The target was the regulatory protein TetR from Sphingomonadaceae.

Target sequence: MARVGVRLDANGRVAARERLLDATSALLGERDTLDISLNEIAARSGLNHGLVNYYFKGKEGLLLALLERDAARALNELEHLVGQDMPPLTKLELHIRGVINVYFRYPYINRLINVLQSGNADMARELARIFIAPLQKFQARIIDECRRAGDIGVVDPTLFYYTVIGACEFLFHSRNTLPHLSGPPEITSKLKEDYADHLVRFLLDGLKIRSEQPA

Starting minibinder sequence: MKEVIESLKKEIEEIKEEKNIKKALEMWYKTVGRVARLLESGKVSEEDAEELRRLYAELIRIYDRLMANLGNN

Folding the sequences together gives this model.
């Protein structure tokens, strides 16, 4: 199998640090939970569990490093979108759909963010630096383009950030209650698509032409 | 405008058949941008706009599938 997208050491082997991150991502994806042990990570990676402390200074540092890698991938995709030659309102729609797709594919990410925000001040600062601030910056650039094009009215980019992220993630917080409610009992691809269509329509219609109403 | 719409339909079929996800996404960005600009222009008949909106909806479904698979790279 090709080792596409992995870093190799001088011997052509996946570096131990990357193997620990890959094992962690795989376990979290399989279990839809953060309840994994250092021993399980070691077993999956084929490495000594003490290496987690060596490379990451414990489980929280490992989770931060995993988020940093995943955030870099998502932010690169968003940066690529921001740079496209297309109508700004279309970029905004695709950004919203992109956020939902990330949560659908990697349901552990919102729990990972929550754990890191609840951690010590150093963890919260690193989370802000590696993911939240860059995400807000790219999102604000799309908003600014939409405003300059006359597509939307005045909106506070910070408040917009919280609105979009909160709206996009909430369905994925509801996974365990869905079976007990009317409607779809699980988050299928269909439900995700319907949710994205709903949010895009609701949010974009709410931004259009509301601040340009004449007296 | 019929020729432009037929060209867009051909591009969409090529995107669906492309096996390289990153290449498919590049083609996709180009095609969706053309559709979105035509719709924004205000210079198309209602019949053509309806067809373009249908093509846009199809492109959005393709995008969702491409982005779901891109994370596996």
């Amino acid at each position: 199998m090709a080792r596409v997208g992995v870093r190799l050491d001088a011997n052509g082997r996946v570096a131990a640090r990357e193997r620990l991150l890959d094992a962690t991502s795989a376990l979290l994806g399989e279990r839809d939970t953060l309840d994994i042990s250092l021993n399980e990570i070691a077993a999956r990676s084929g490495l000594n569990h003490g290496l987690v402390n060596y490379y990451f200074k414990g489980k929280e540092g490992l989770l931060l490093a995993l988020l940093e890698r995943d955030a870099a991938r998502a932010l690169n995709e968003l940066e690529h979108l921001v740079g496209q030659d297309m109508p700004p309102l279309t970029k905004l729609e695709l950004h919203i759909r992109g956020v939902i797709n990330v949560y659908f594919r990697y349901p552990y990410i919102n729990r990972l963010i929550n754990v890191l925000q609840s951690g010590n001040a150093d963890m919260a600062r690193e989370l802000a630096r590696i993911f939240i601030a860059p995400l807000q910056k790219f999102q604000a650039r799309i908003i600014d383009e939409c405003r300059r094009a006359g597509d939307i009215g005045v909106v506070d980019p910070t408040l917009f950030y919280y609105t979009v992220i909160g709206a996009c993630e909430f369905l994925f917080h509801s996974r365990n209650t869905l079976p007990h409610l009317s409607g779809p009992p699980e988050i299928t691809s269909k439900l995700k698509e319907d949710y994205a269509d709903h949010l895009v329509r609701f949010l974009l219609d709410g931004l259009k032409i509301r601040s340009e109403q004449p007296a | 405008m019929k020729e432009v719409i037929e060209s867009l339909k051909k591009e969409i079929e090529e995107i669906k058949e492309e096996k390289n996800i990153k290449k498919a996404l590049e083609m996709w960005y180009k095609t969706v941008g053309r559709v979105a600009r035509l719709l924004e222009s205000g210079k198309v008949s209602e019949e053509d706009a309806e067809e373009l909106r249908r093509l846009y909806a199809e492109l959005i479904r393709i995008y969702d599938r491409l982005m779901a698979n891109l994370g596996n790279n």

All structures and outcomes described here were computed, not measured in an assay.

## Design 1: G33D

The predicted effect of G33D was weaker binding than that of the starting binder, which served as the first reference. Gly33, in binder helix 2, only grazed the target's Met86 and Pro87. Aspartate kept those marginal contacts and also brushed the target's Asp85, so the cost may have come from bringing two negative charges together. The edit was dropped.

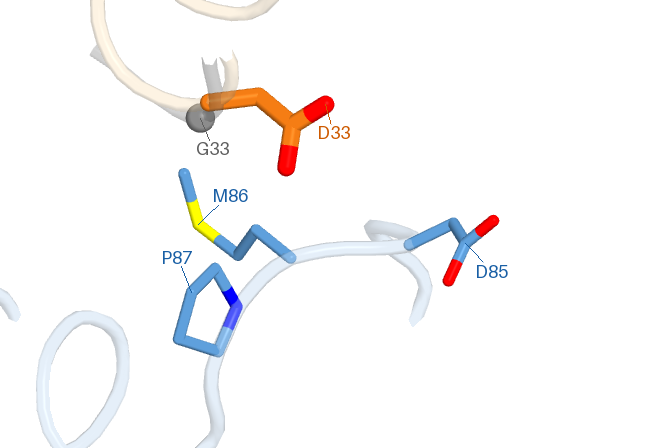
G33D, with the old residue in gray, the new side chain in orange, and target residues Asp85, Met86 and Pro87 in blue. In every panel, a dashed line is a polar contact in that particular model; the text goes by what most predictions agree on, which may be fewer bonds.

## Design 2: A36G+Y63F

The A36G+Y63F edits compromised predicted affinity for the target. Ala36 in helix 2 had rested against the target's Pro87 and Thr90, whereas glycine scarcely reached Pro87. Binder position 63, in helix 3, made no lasting contact as either residue. Losing the alanine methyl group, which supports both packing and helix formation, was a plausible cause, although the edits were not separated. Neither was kept.

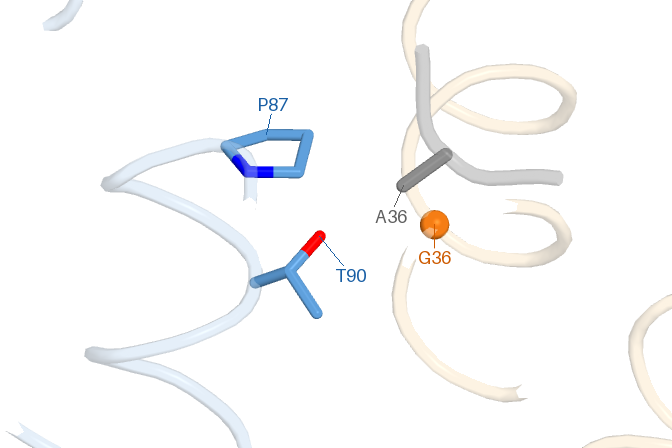
A36G beside target residues Pro87 and Thr90.

## Design 3: R37K

Against the target, R37K made for a better predicted binder. Arg37 in helix 2 had formed a salt bridge with the target's Asp85, hydrogen-bonded to its backbone and leaned on Pro87. Lysine gave up the hydrogen bond but kept the salt bridge and packed against both of these loop residues. The binder's Glu40 also settled against Pro87, suggesting that the slimmer cation let the helix fit the loop more closely. This design became the reference.

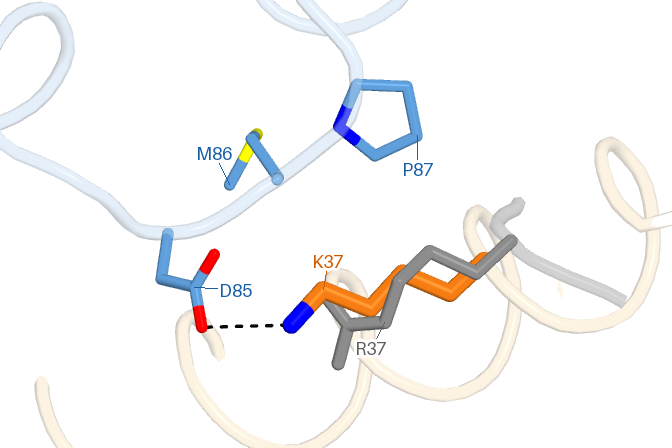
R37K beside target residues Asp85, Met86 and Pro87.

## Design 4: E26V+K37P

The E26V+K37P variant was expected to bind far more weakly than the reference. Binder position 26, in helix 2, had no persistent contact before or after. Pro37 still met the target's Pro87 but could not pair with Asp85. Proline also lacks the backbone amide hydrogen that a helix relies on, so distortion may have compounded the lost charge. Both edits were discarded.

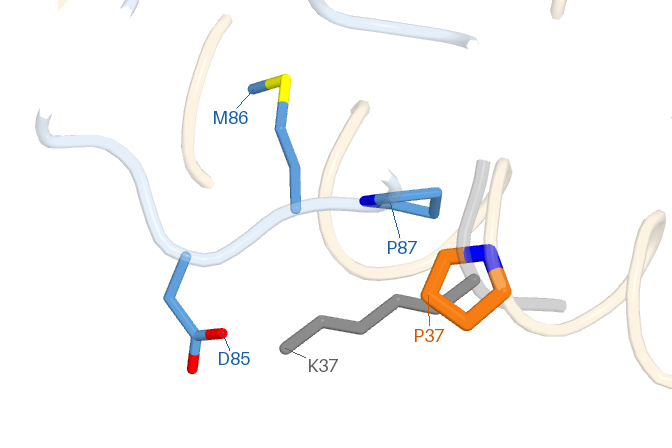
K37P with target residues Asp85, Met86 and Pro87.

## Design 5: A36I+K37I

When binding was modelled for A36I+K37I, the result was a large loss relative to the reference. The binder's Ala36 and Lys37 had together engaged the target's Asp85, Pro87 and Thr90. The variant could not be placed reliably, so its contacts were unknown. Crowding by a branched side chain at position 36 and removal of the charge at position 37 were both possible causes. The reference stood.

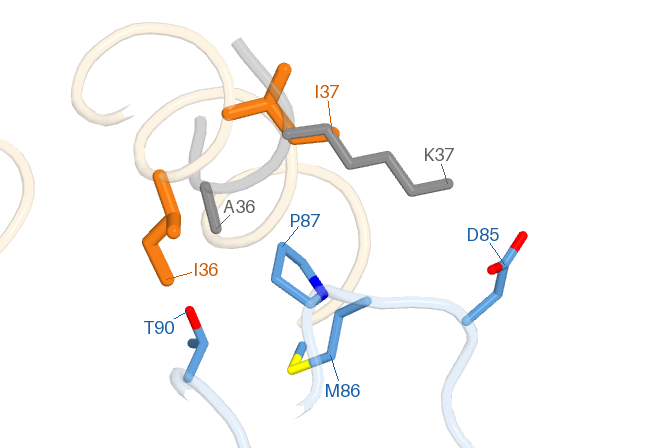
A36I+K37I with target residues Asp85, Met86, Pro87 and Thr90.

## Design 6: E40L+I60A

The computed effect of E40L+I60A was much weaker binding. Glu40 in helix 2 had touched the target's Pro87 while lying near the like-charged Asp151, and Ile60 in helix 3 had packed against the target's Arg97. No trustworthy arrangement of the new complex emerged. Any relief of repulsion may have been outweighed by lost packing at position 60, but neither edit could be blamed alone, and neither was retained.

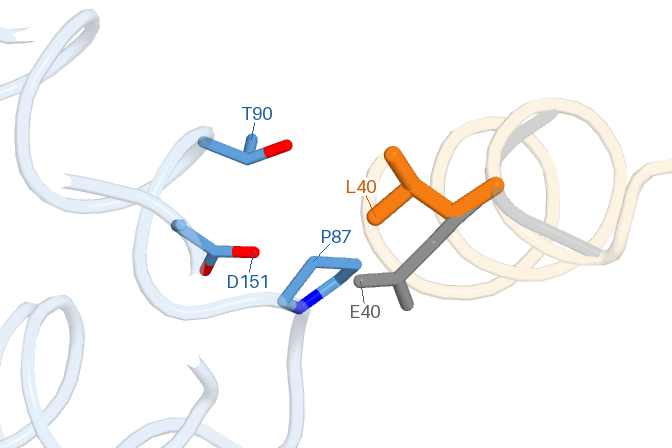
E40L, overlaid on the earlier design's pose, with target residues Pro87, Thr90 and Asp151.

## Design 7: K37E+D64E

The K37E+D64E edits severely compromised predicted affinity. At binder position 37, attraction to the target's Asp85 gave way to a close approach of like charges. In helix 3, Glu64 preserved the hydrogen bond to the target's Asn101 and the salt bridge to Lys192, and no longer lay close to Glu193 as Asp64 had. The contacts therefore pointed to the charge reversal as the likelier cause. The pair was set aside.

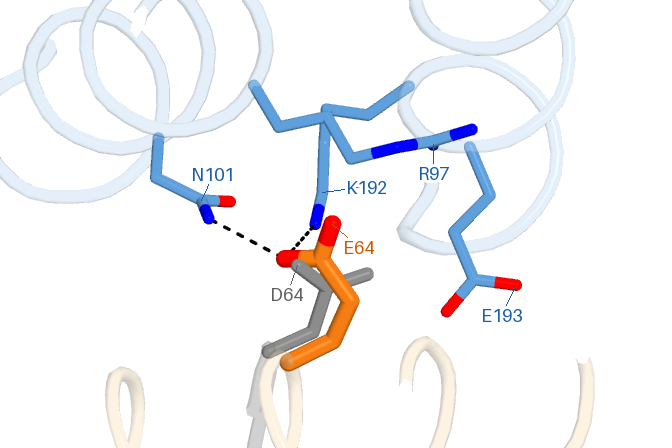
D64E among target residues Arg97, Asn101, Lys192 and Glu193.

## Design 8: K37L+D64Q

Compared with the reference, K37L+D64Q was expected to bind far more weakly. The binder's Leu37 retained contact only with the target's Pro87. Its Gln64 lay against the target's Glu193 but lacked the bonds to Asn101 and Lys192. Each helix had thus lost a salt bridge, for which packing by neutral side chains apparently did not compensate. Neither edit was carried forward.

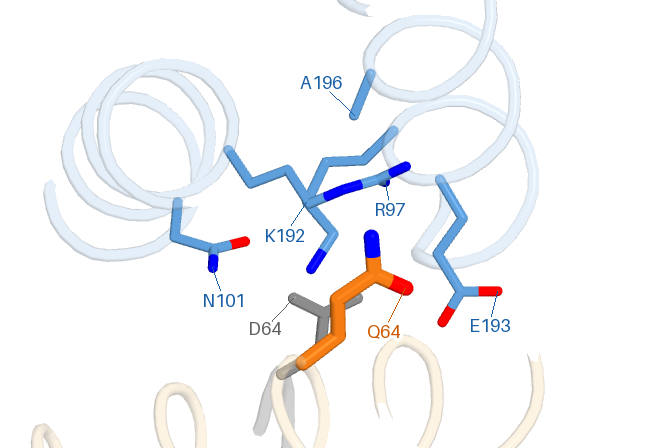
D64Q among target residues Arg97, Asn101, Lys192, Glu193 and Ala196.

## Design 9: G33S+R34K

Binding was computed for G33S+R34K, and the result was approximate parity with the reference. The binder's Ser33 hydrogen-bonded to the backbone of the target's Asp85 and packed against Met86, while neighboring binder position 34 remained without a stable contact. A new hydrogen bond need not bring a net gain, because polar groups must first give up their bonds to water. The reference was unchanged.

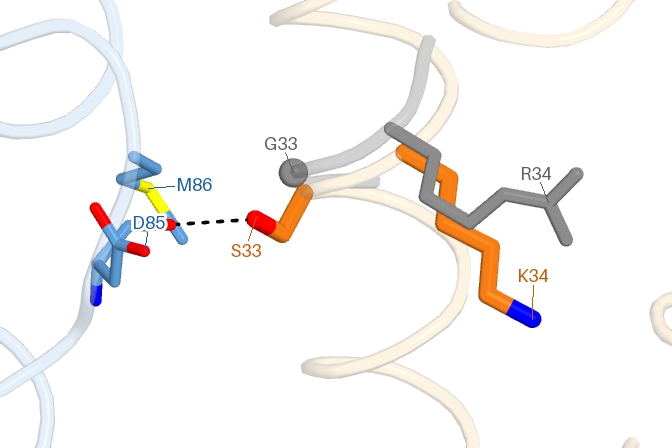
G33S+R34K with target residues Asp85 and Met86.

## Design 10: K22Y

The expected effect of K22Y was binding that was neither stronger nor weaker. Neither lysine nor tyrosine at this helix 2 position engaged the target consistently, which probably explained why so different a side chain mattered so little. Lys22 was retained.

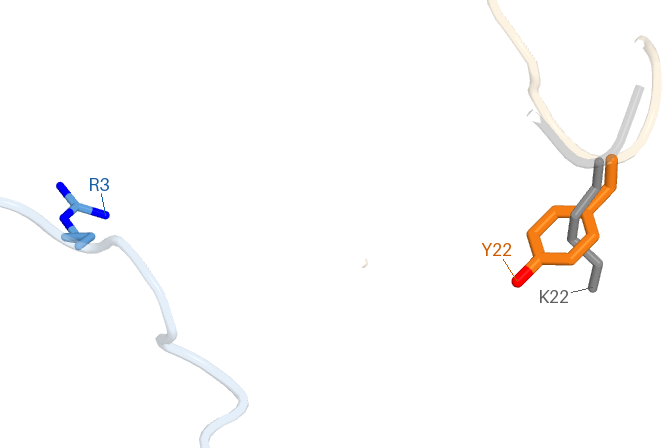
K22Y with target residue Arg3.

## Design 11: K37E

The K37E edit alone sharply reduced predicted affinity. The binder's Glu37 still rested on the target's Pro87, but the salt bridge to Asp85 disappeared, and Tyr56 in helix 3 lost its packing against the target's Thr90. This isolated what design 7 had only suggested: reversing the charge at position 37 was sufficient for a large loss. Lys37 stayed.

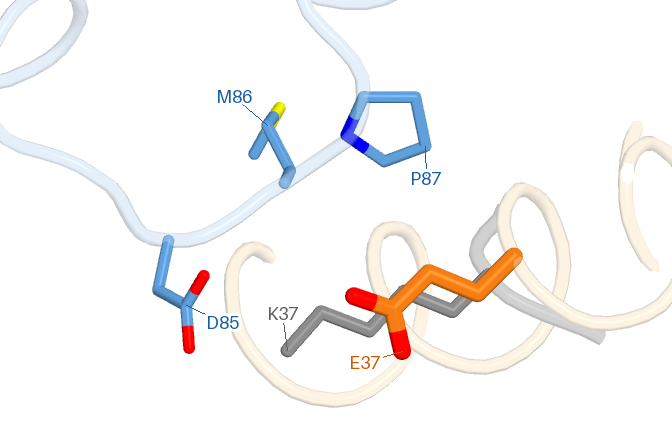
K37E beside target residues Asp85, Met86 and Pro87.

## Design 12: Y29T

Against the target, Y29T made for a far worse predicted binder. Tyr29 in helix 2 had spread across the target's His80, Leu81, Gln84 and Met86, whereas threonine reached only Gln84. The short, branched side chain seemed unable to cover a surface suited to a broad aromatic ring. The edit was rejected.

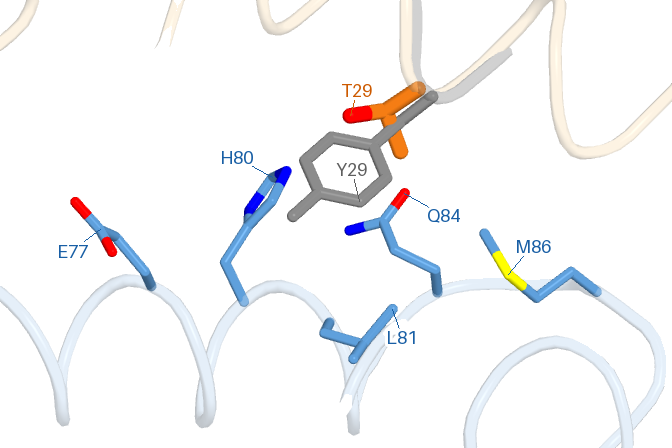
Y29T among target residues Glu77, His80, Leu81, Gln84 and Met86.

## Design 13: K30P+M67W

The K30P+M67W variant was expected to bind far more tightly than the reference. Met67 in helix 3 had contacted only the target's Glu77, but the large indole of tryptophan also reached Ala74, Asn101 and Val102. In helix 2, Pro30 just grazed the target's Gln84, where Lys30 had made no regular contact.

Elsewhere, the binder's Tyr29 left the target's Met86 and hydrogen-bonded to both the side chain and backbone of Glu77. The backbone of the binder's Ala68 gained a hydrogen bond to the target's Arg105. Tryptophan offered the more obvious explanation, but proline might have helped by reshaping helix 2. Both edits entered the new reference.

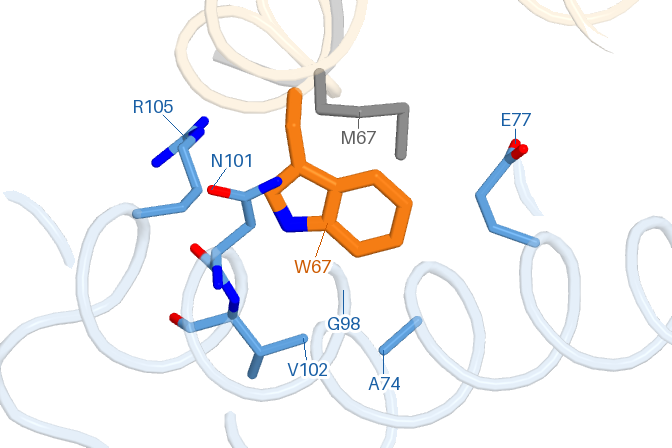
M67W among target residues Ala74, Glu77, Gly98, Asn101, Val102 and Arg105.

## Design 14: W67M+L70I

When binding was modelled for W67M+L70I, the result was a large loss relative to the reference. The binder's Met67 again reached only the target's Glu77. In the binder's terminal loop, Ile70 merely skimmed the target's Glu77 and Arg105, without the backbone hydrogen bond that Leu70 had made to Arg105. The hydrogen bonds recently gained by the binder's Tyr29 and Ala68 vanished too. Pro30 was still present and did not preserve them, although L70I prevented a clean test of tryptophan. Both edits were dropped.

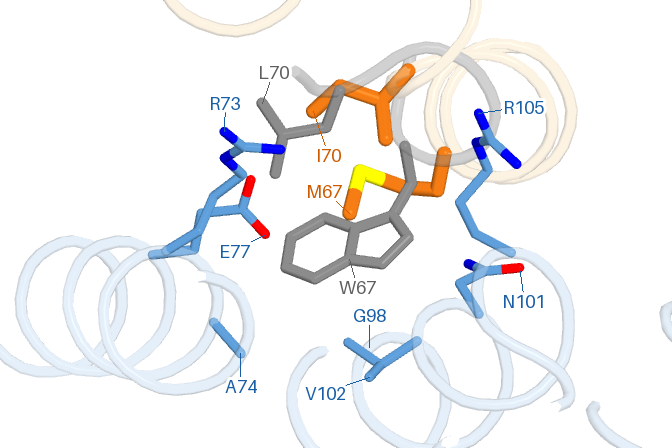
W67M+L70I with target residues including Ala74, Glu77, Asn101, Val102 and Arg105.

## Design 15: W67N

The predicted effect of W67N was weaker binding. The binder's Asn67 hydrogen-bonded to the target's Asn101 and Arg105 but gave up packing against Ala74, Glu77 and Val102. The binder also lost the hydrogen bonds from its Tyr29 to Glu77 and from its Asp64 to Asn101. Its Tyr63 now touched the target's Leu94, and its Arg61 paired with the target's Asp197 while approaching the like-charged Arg97. These new contacts apparently could not replace those supported by the indole, and Trp67 was kept.

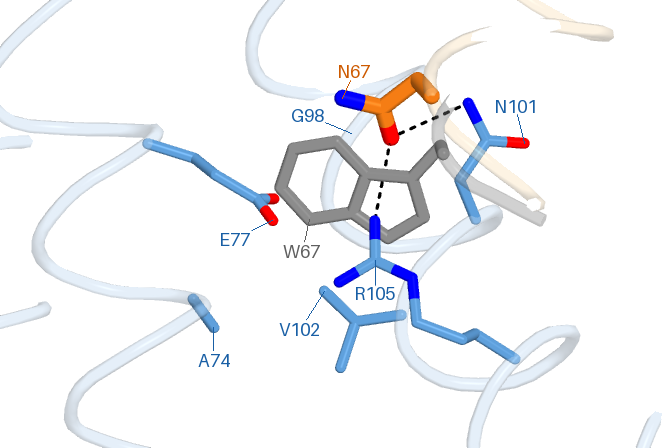
W67N among target residues Ala74, Glu77, Gly98, Asn101, Val102 and Arg105.

## What the predictions favored

The best binder overall was design 13, which carried K30P+R37K+M67W and was predicted to bind far better than the starting sequence.

Final sequence: MKEVIESLKKEIEEIKEEKNIKKALEMWYPTVGRVAKLLESGKVSEEDAEELRRLYAELIRIYDRLWANLGNN

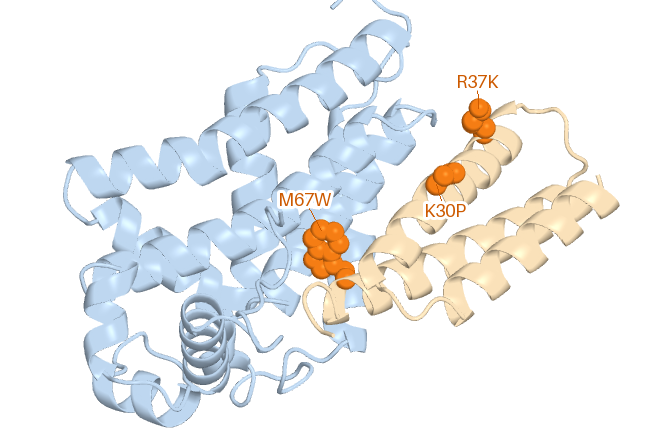
The final complex, with the target in pale blue, the binder in pale orange and the side chains of K30P+R37K+M67W as orange spheres.

On binder helix 2, the predictions favored a positive charge at position 37 facing the target's Asp85, with lysine preferred to arginine. They also favored a broad aromatic residue, Tyr29, against the target surface from Glu77 to Gln84, and apparently a compact Ala36 against the target's Pro87 and Thr90. Position 33 accepted small, neutral glycine or serine.

On helix 3, they favored tryptophan at position 67, spanning the target's Ala74, Glu77, Asn101 and Val102. An acidic residue at position 64 maintained bonds to the target's Asn101 and Lys192, and Ile60 supplied packing against Arg97, although neither position was edited alone. The binder's Leu25, Trp28, Glu40 and Tyr56 added further contacts, as did hydrogen bonds from its Ala68, Leu70 and Asn72 to the target's Arg105.

The predictions disfavored acidic residues at binder positions 33 and 37, every design lacking the positive charge at 37, and the smaller side chains tried at 29 and 67. Added hydrogen bonds were not enough in themselves: the modelled interface did best with broad aromatic packing and a complementary charge beside the target's Asp85.